Student: What is the starting design, and how does it sit on its target?
The target is a response regulator from Eisenbergiella, possibly one domain of it: MEVVIFYDKEAEWYKQCMSEPETDCRLYFRPWEKVYENEWLEEGGPSLAAVVVNGAAGMNCCHEIRKRSRGLPVLWVSDQEGFLAESRRIPVQEFWTQPVSCRLLKRIIQCMLAEYRKSRPSG
The starting design is a 64-residue minibinder: MSEEDRRVLREVKQFLRDEGLREAMEALDEMIEEAERRGASDEAIFEIIRAHRRARDEDYARRQ

Computed backbone of the complex, before any changes:
Amino acid sequence: MEVVIFYDKEAEWYKQCMSEPETDCRLYFRPWEKVYENEWLEEGGPSLAAVVVNGAAGMNCCHEIRKRSRGLPVLWVSDQEGFLAESRRIPVQEFWTQPVSCRLLKRIIQCMLAEYRKSRPSG
Amino acid sequence: MSEEDRRVLREVKQFLRDEGLREAMEALDEMIEEAERRGASDEAIFEIIRAHRRARDEDYARRQ
């Protein structure tokens, strides 16, 4: 199971604490600007995309993901609660406001993946 | 959910109520950490997260 995490400078520190073994999901970190490239979609793409990006850049990242994939679950972690309404319009599956610890972020991702598996046929 | 998972959830909820943190949305991380210390299953942890998400969705609907 693969998860891409798009991050900005303020969120780069997640790479340190999120590198611990999570045997049921592999995490790939990308600067958020890479959302506009094709690399992260290669070989079938991820099972979930997390956008841990403050401000309007995070909103733009979520829009780009949704433009390129209707079904990909998206987690958006922002510094601004005011984006909640927009998160529902895009839509994203989960919207959370900083501060979010590495522990909480990992558990939200795990929860989303568990829900995704239940809503889709295996195989 | 197992009977042990239900016991852990009850104990975590009581712990947070005693500390005055149960209703604070920002206390979610503490709830998860405490549940983990008590040996809660992943299912129990996910239910804590889902409960928080439901509360946030209800608050949003109220503001509409």

Tutor: All structures and binding effects here are predicted from modelled interfaces, not measured. The binder uses helices 2 and 3. Its L28, I49 and H52 gather around the target's W96, while F46 rests against a target helix. Around this core, the binder's E36 and D42 form salt bridges with the target's R107, and its R50, R53, D57 and R63 pair with the target's E115, E94, R88 and E81, respectively. Each mutant is compared with the parent, the best design so far.

Student: What does R56T do? The binder's R56 hydrogen-bonds to the backbone of the target's F95.

Tutor: Predicted affinity is much lower, and the mutant has no reliable placement. Threonine is probably too short to reach that backbone, and it suits a helix less well.

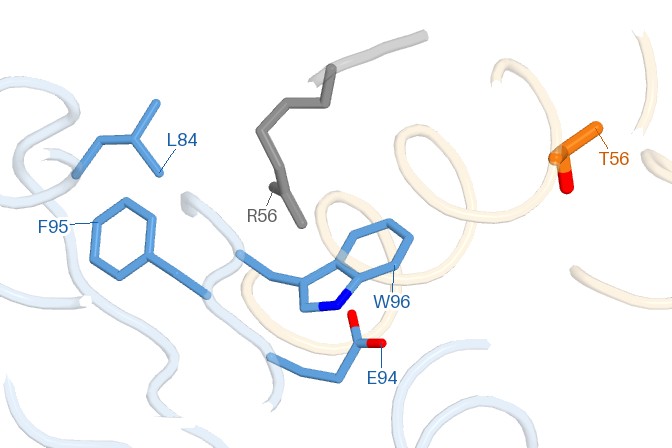
R56T laid onto the parent's pose near the target's L84, E94, F95 and W96, with the old side chain gray, the new one orange and target residues blue. These views use one predicted model apiece and draw its polar contacts as dashes; some don't hold up in repeat predictions, and the text doesn't count them.

Student: How about I45T with F46Y? I45 lies against the target's R107, and F46 against its Q110, C111 and A114.

Tutor: The pair lowers predicted affinity. Both new residues keep those partners, and the binder's M25 gains contact with the target's W96, so the contacts don't explain the drop. Burying new hydroxyl groups may carry a cost.

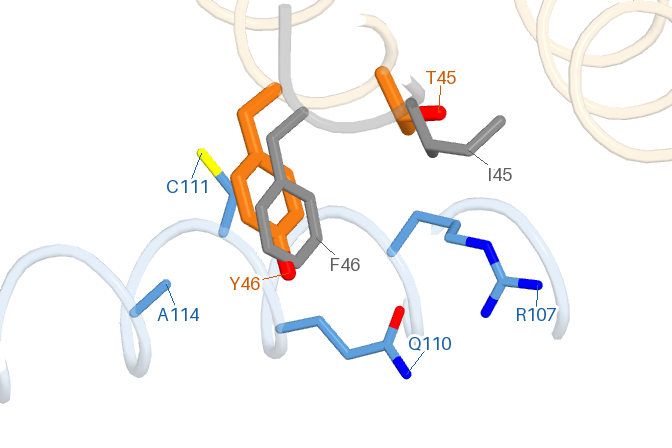
F46Y and I45T beside the target's R107, Q110, C111 and A114.

Student: And D42Y alone, replacing an aspartate that pairs with the target's R107?

Tutor: Predicted affinity is lower. Tyrosine only grazes the target's Q110 and C111. Some new contacts form elsewhere, but the binder's E36 loses its bridge to the target's R103, and I45 leaves R107. The aspartate's charge seems to help hold this region in position.

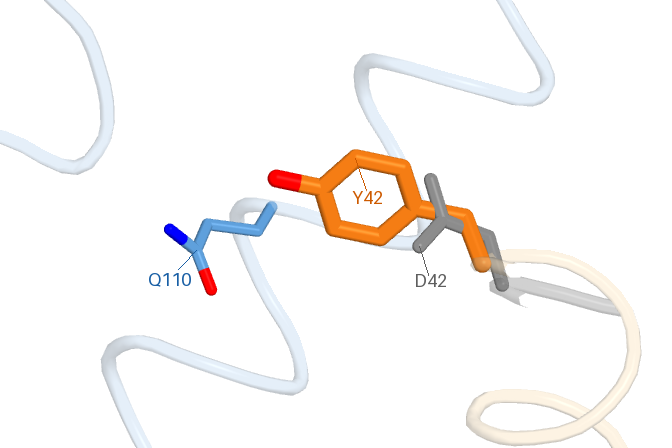
D42Y near the target's Q110, with the old binder laid onto the new pose.

Student: What about D42Q, F46P, Y60M and R63M together? On the target, D42 pairs with R107, F46 covers the C111 patch, Y60 meets L84 and A85, and R63 pairs with E81.

Tutor: Predicted affinity falls sharply, with no trustworthy pose. Salt bridges and aromatic rings are removed, and proline probably disrupts helix 3, but no single mutation can be blamed.

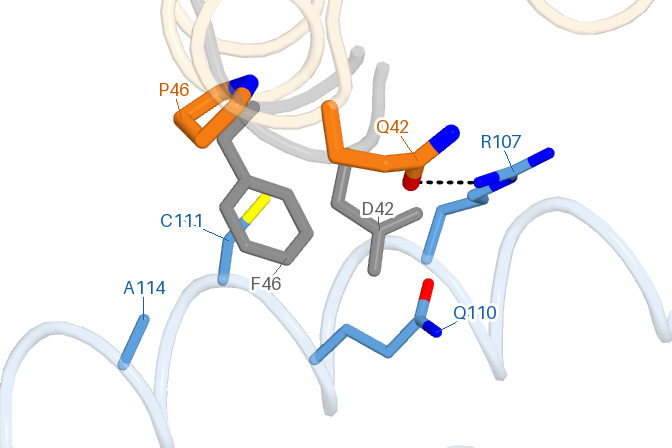
F46P and D42Q with the target's R107, Q110, C111 and A114.

Student: H52V changes a histidine that leans on the target's W96. What happens?

Tutor: Predicted affinity is much higher, and this mutant becomes the parent. Valine makes no consistent target contact in this model, so the contacts don't account for the gain. Perhaps a small nonpolar residue fits beside the tryptophan more easily than a larger, polar ring.

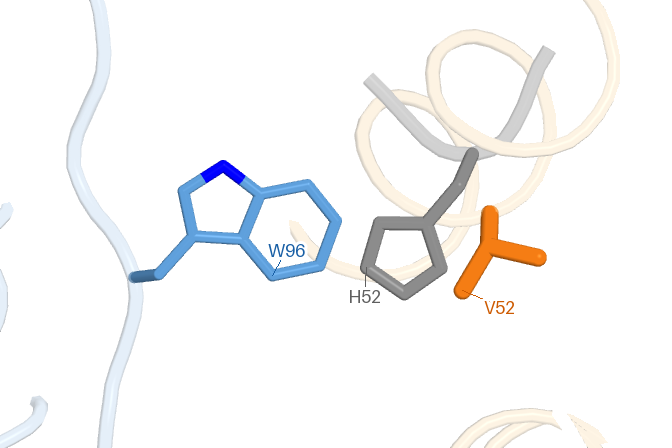
H52V next to the target's W96.

Student: What of I32L with R50D? I32 brushes the target's L104 and R107, while R50 touches its C111 and pairs with its E115.

Tutor: This mutant has lower predicted affinity. Leucine only brushes L104, and aspartate holds no target partner. Swapping a positive charge for a negative one near E115 is the likelier cause, though it isn't isolated.

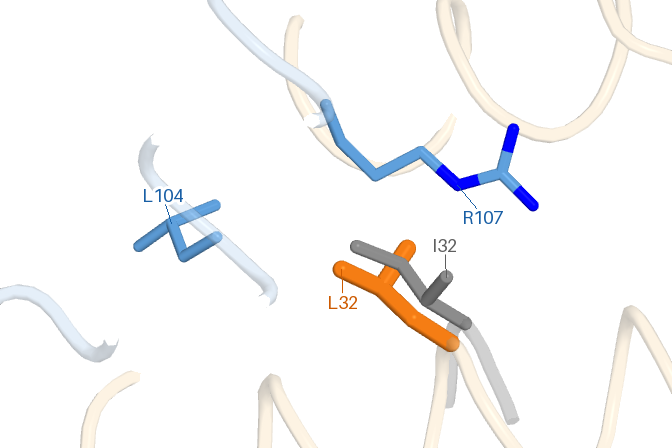
I32L near the target's L104 and R107.

Student: And D42E with Y60K? In this parent, D42 bridges to the target's R107 and Y60 rests on its L84.

Tutor: There is a large drop in predicted affinity. Lysine still touches L84, but the glutamate loses the bridge and lies near the target's E22, a like charge. That repulsion could contribute, as could losing the broad ring at binder position 60.

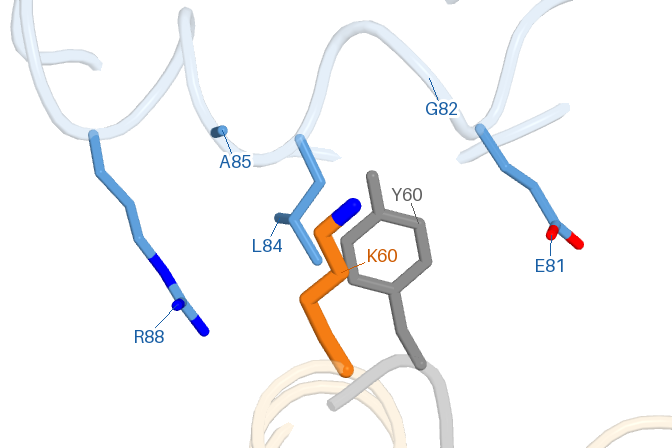
Y60K among the target's E81, G82, L84, A85 and R88.

Student: Does M25V matter? The parent's M25, on helix 2, has no lasting contact with the target.

Tutor: Predicted affinity is essentially unchanged, so the parent stays. Valine makes no lasting contact either, which probably explains the indifference.

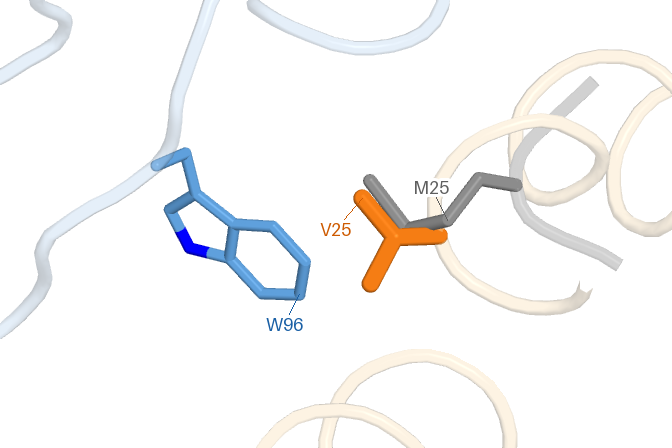
M25V and the target's W96.

Student: What about Q14R with I32V? Q14, on helix 1, is out of contact, and I32 skims the target's L104 and R107.

Tutor: Predicted affinity is higher, and both mutations carry forward. R14 stays clear of the target and V32 skims the same residues, while the binder's E36 now lies against R107 as well as pairing with it. The smaller valine may let helix 2 settle, but the credit can't be divided.

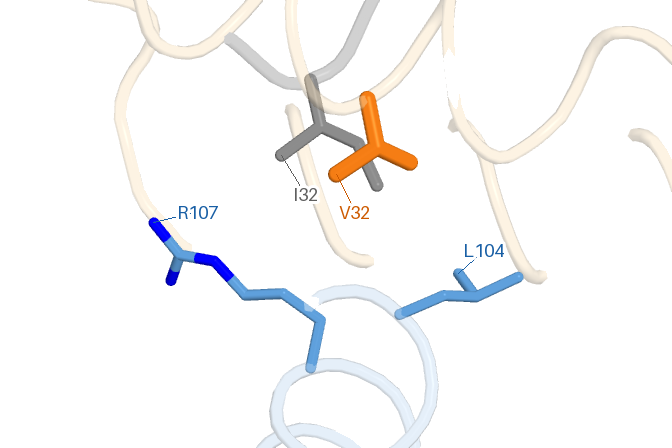
I32V beside the target's L104 and R107.

Student: How do E19R and Y60F fare? E19 has no target partner, and Y60 now meets the target's L84, A85 and R88.

Tutor: They raise predicted affinity and join the parent. R19 has no partner either, and F60 keeps the same neighbours. A ring without a hydroxyl may suit that largely nonpolar patch, although the charge reversal on helix 1 could also matter.

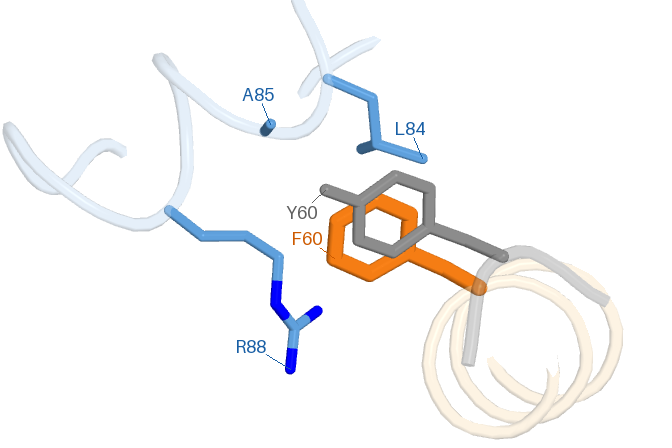
Y60F against the target's L84, A85 and R88.

Student: What about D29E with E36S? D29 hydrogen-bonds to the target's S101, backbone included, and touches its L104. E36 bridges to the target's R103 and R107.

Tutor: Predicted affinity is far lower. E29 still bonds to S101 but loses the backbone bond. S36 offers R107 only a hydrogen bond, and the binder's E33 slips off R103. This region probably needs both a short reach to the loop and a negative charge between the arginines.

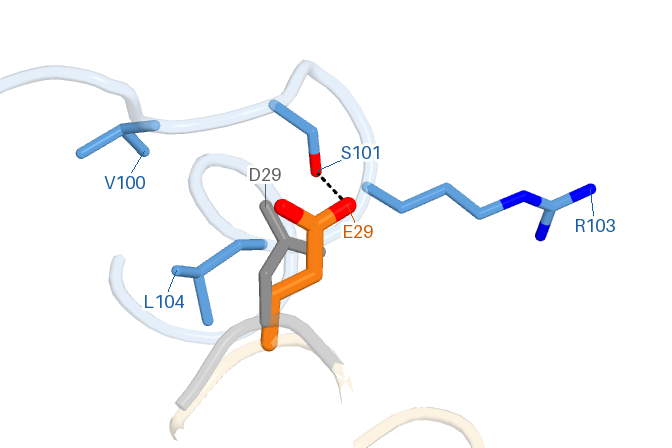
D29E with the target's V100, S101, R103 and L104.

Student: And K13R, at a helix 1 lysine that doesn't engage the target?

Tutor: Predicted affinity stays about level, and the mutation isn't kept. Arginine preserves the charge and likewise finds no partner, so the interface presumably feels little difference.

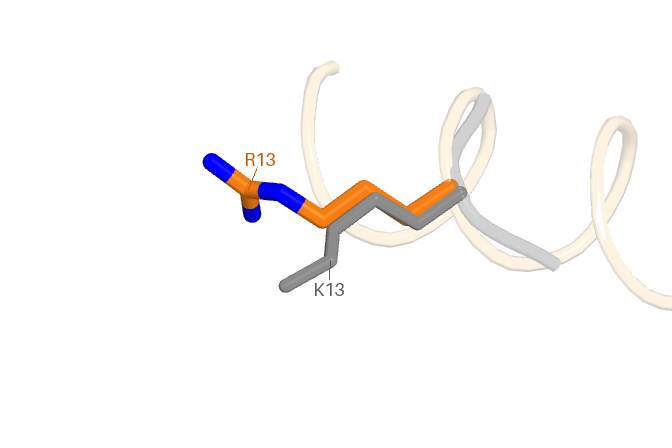
K13R, with no target residue close enough to be drawn.

Student: What happens with E4I, L21P, M25V and E30A? None of the old residues holds a target contact.

Tutor: Predicted affinity is higher, and all four enter the parent. V25 now rests on the target's W96, while the others remain out of contact. M25V alone was neutral in an earlier parent, so its contact may depend on the other changes. Proline near the start of helix 2 might adjust the fold, but that is a guess.

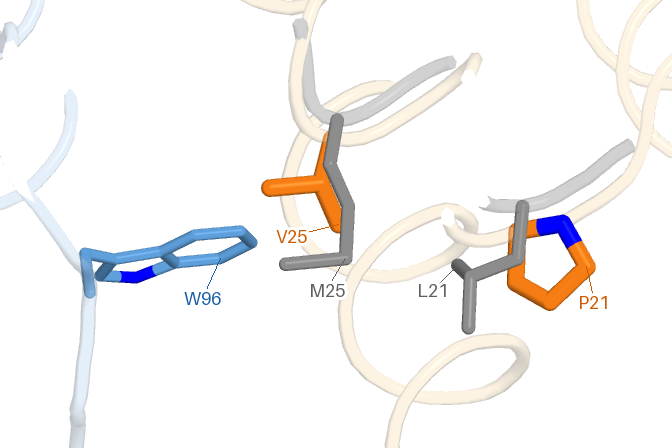
M25V and L21P, shown with the target's W96.

Student: What about S41A, D42E, F46E and R50E? S41 is a loop residue with no partner. On the target, D42 pairs with R107, F46 covers Q110, C111 and A114, and R50 touches C111 and pairs with E115, though it also lies near the positive K118.

Tutor: Predicted affinity ends up much lower. A41 touches nothing, E42 keeps the R107 bridge, and E46 touches C111 and pairs with K118. But E50 has no partner, and helix 2 loses contacts with the target's S101 and R103. The new bridge apparently can't repay the loss of the ring and the E115 pairing.

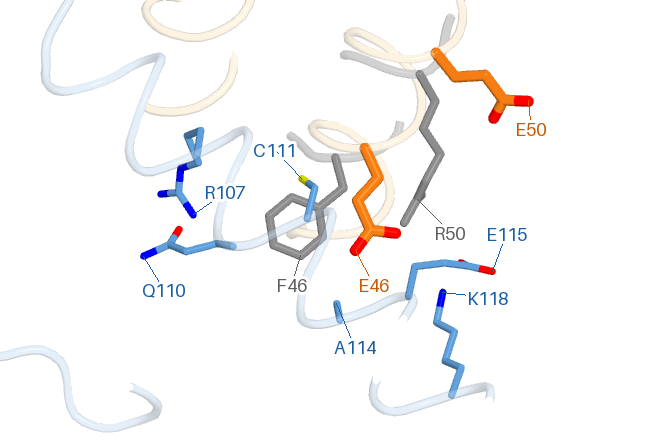
F46E and R50E facing the target's R107, Q110, C111, A114, E115 and K118.

Student: And D29V, V32Y, E36Y and R56W? On the target, D29 bonds to S101, V32 grazes L104 and R107, E36 pairs with R103 and R107, and R56 touches L84 and bonds to F95.

Tutor: Predicted affinity drops steeply, and the model can't place the binder with confidence. Several polar anchors vanish while bulky rings arrive, so lost bonds and crowding are both plausible.

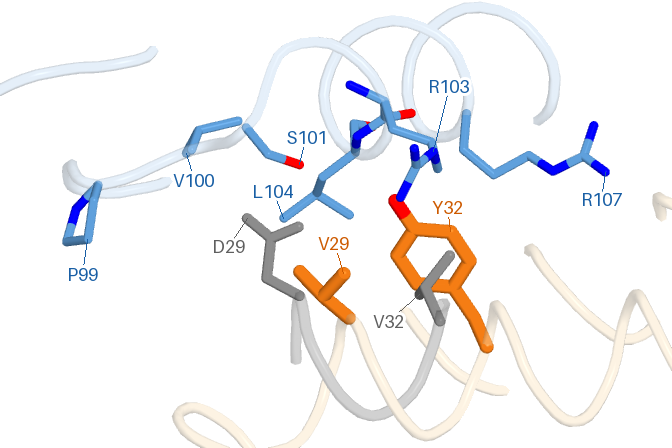
D29V and V32Y near the target's P99, V100, S101, R103, L104 and R107.

Student: How about F46Y with R53Q? F46 sits on the target's C111 patch, and R53 lies along its W96 and E94, forming a salt bridge with the latter.

Tutor: The result is lower predicted affinity. Y46 keeps its neighbours, while Q53 keeps W96 but loses E94. The binder's V25, D29 and F60 also shed contacts. The missing bridge is a likely cause, though both mutants carrying F46Y fall below their parents, so its hydroxyl remains suspect.

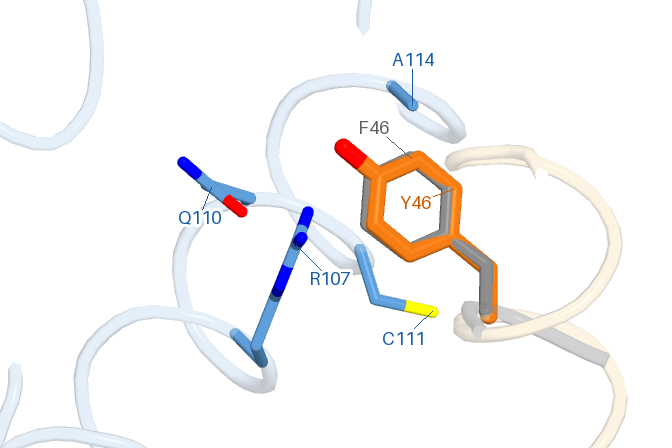
F46Y against the target's R107, Q110, C111 and A114.

Student: What does R56E do by itself? The arginine touches the target's L84 and bonds to its F95 backbone.

Tutor: It makes predicted affinity much lower. Glutamate sits near the target's like-charged E81, and the binder's V25 and D29 lose contacts too. Since neutral threonine also fares badly here, repulsion is probably only part of it: neither replacement can donate a hydrogen bond at arginine's reach.

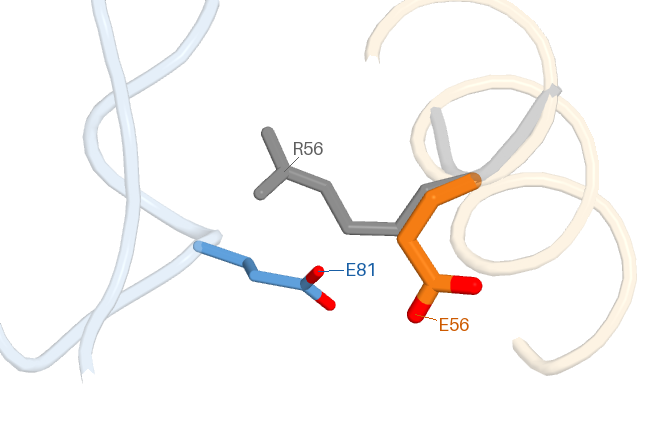
R56E near the target's E81, with the old binder laid onto the new pose.

Student: And D42I with I45M? Both old residues meet the target's R107, D42 by charge and I45 by nonpolar contact.

Tutor: Predicted affinity is far lower. Neither replacement stays in touch with the target, and the binder's V25, D29 and E36 lose contacts as well. Letting go of R107 here seems to loosen the wider interface.

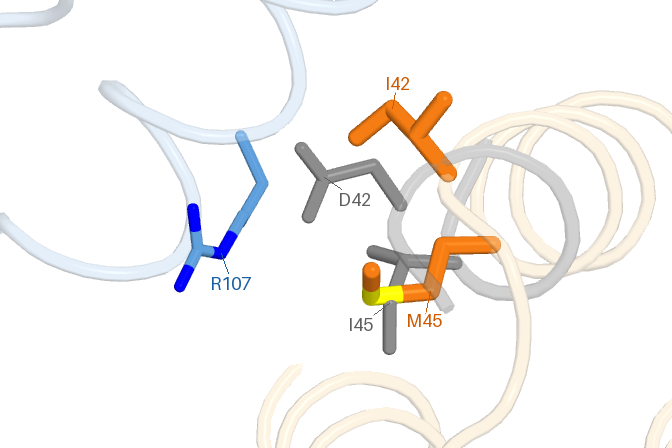
D42I and I45M beside the target's R107.

Student: Which design comes out best overall?

Tutor: The current parent, carrying E4I, Q14R, E19R, L21P, M25V, E30A, I32V, H52V and Y60F. Its predicted affinity is much higher than the starting design's, and its modelled interface is confident, with V52 now touching the target's W96.
Its sequence is: MSEIDRRVLREVKRFLRDRGPREAVEALDAMVEEAERRGASDEAIFEIIRAVRRARDEDFARRQ

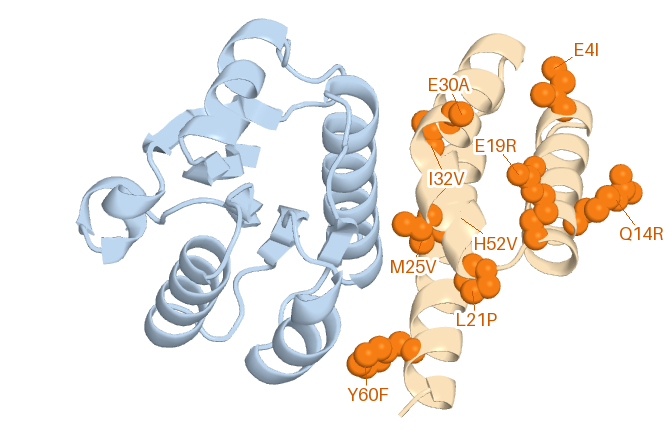
The whole final complex, with the target pale blue, the binder pale orange and side chains that differ from the start as orange spheres.

Student: So what does this target want from a binder?

Tutor: The predictions favor nonpolar side chains around the target's W96, supplied by the binder's V25, L28, I49 and V52. Valine at 52 is the only gain traced to a single mutation. They also favor phenylalanine at binder positions 46 and 60, covering the target's C111 and L84 patches, though those positions only changed alongside others.

Around that core, they favor matched polar groups. The binder's E36 and D42 meet the target's R107, supported by I45, and its short D29 bonds to the target's S101. Its R50 and R53 answer the target's E115 and E94, and its R56 reaches the target's F95 backbone. The binder's D57 pairs with the target's R88 but is never varied.

The clearest things to avoid are shortening or reversing the charge of the binder's R56 and trading its D42 for a bulky neutral residue. Combined mutations also argue against acids at binder position 50, proline within helix 3, and swapping polar anchors for large rings.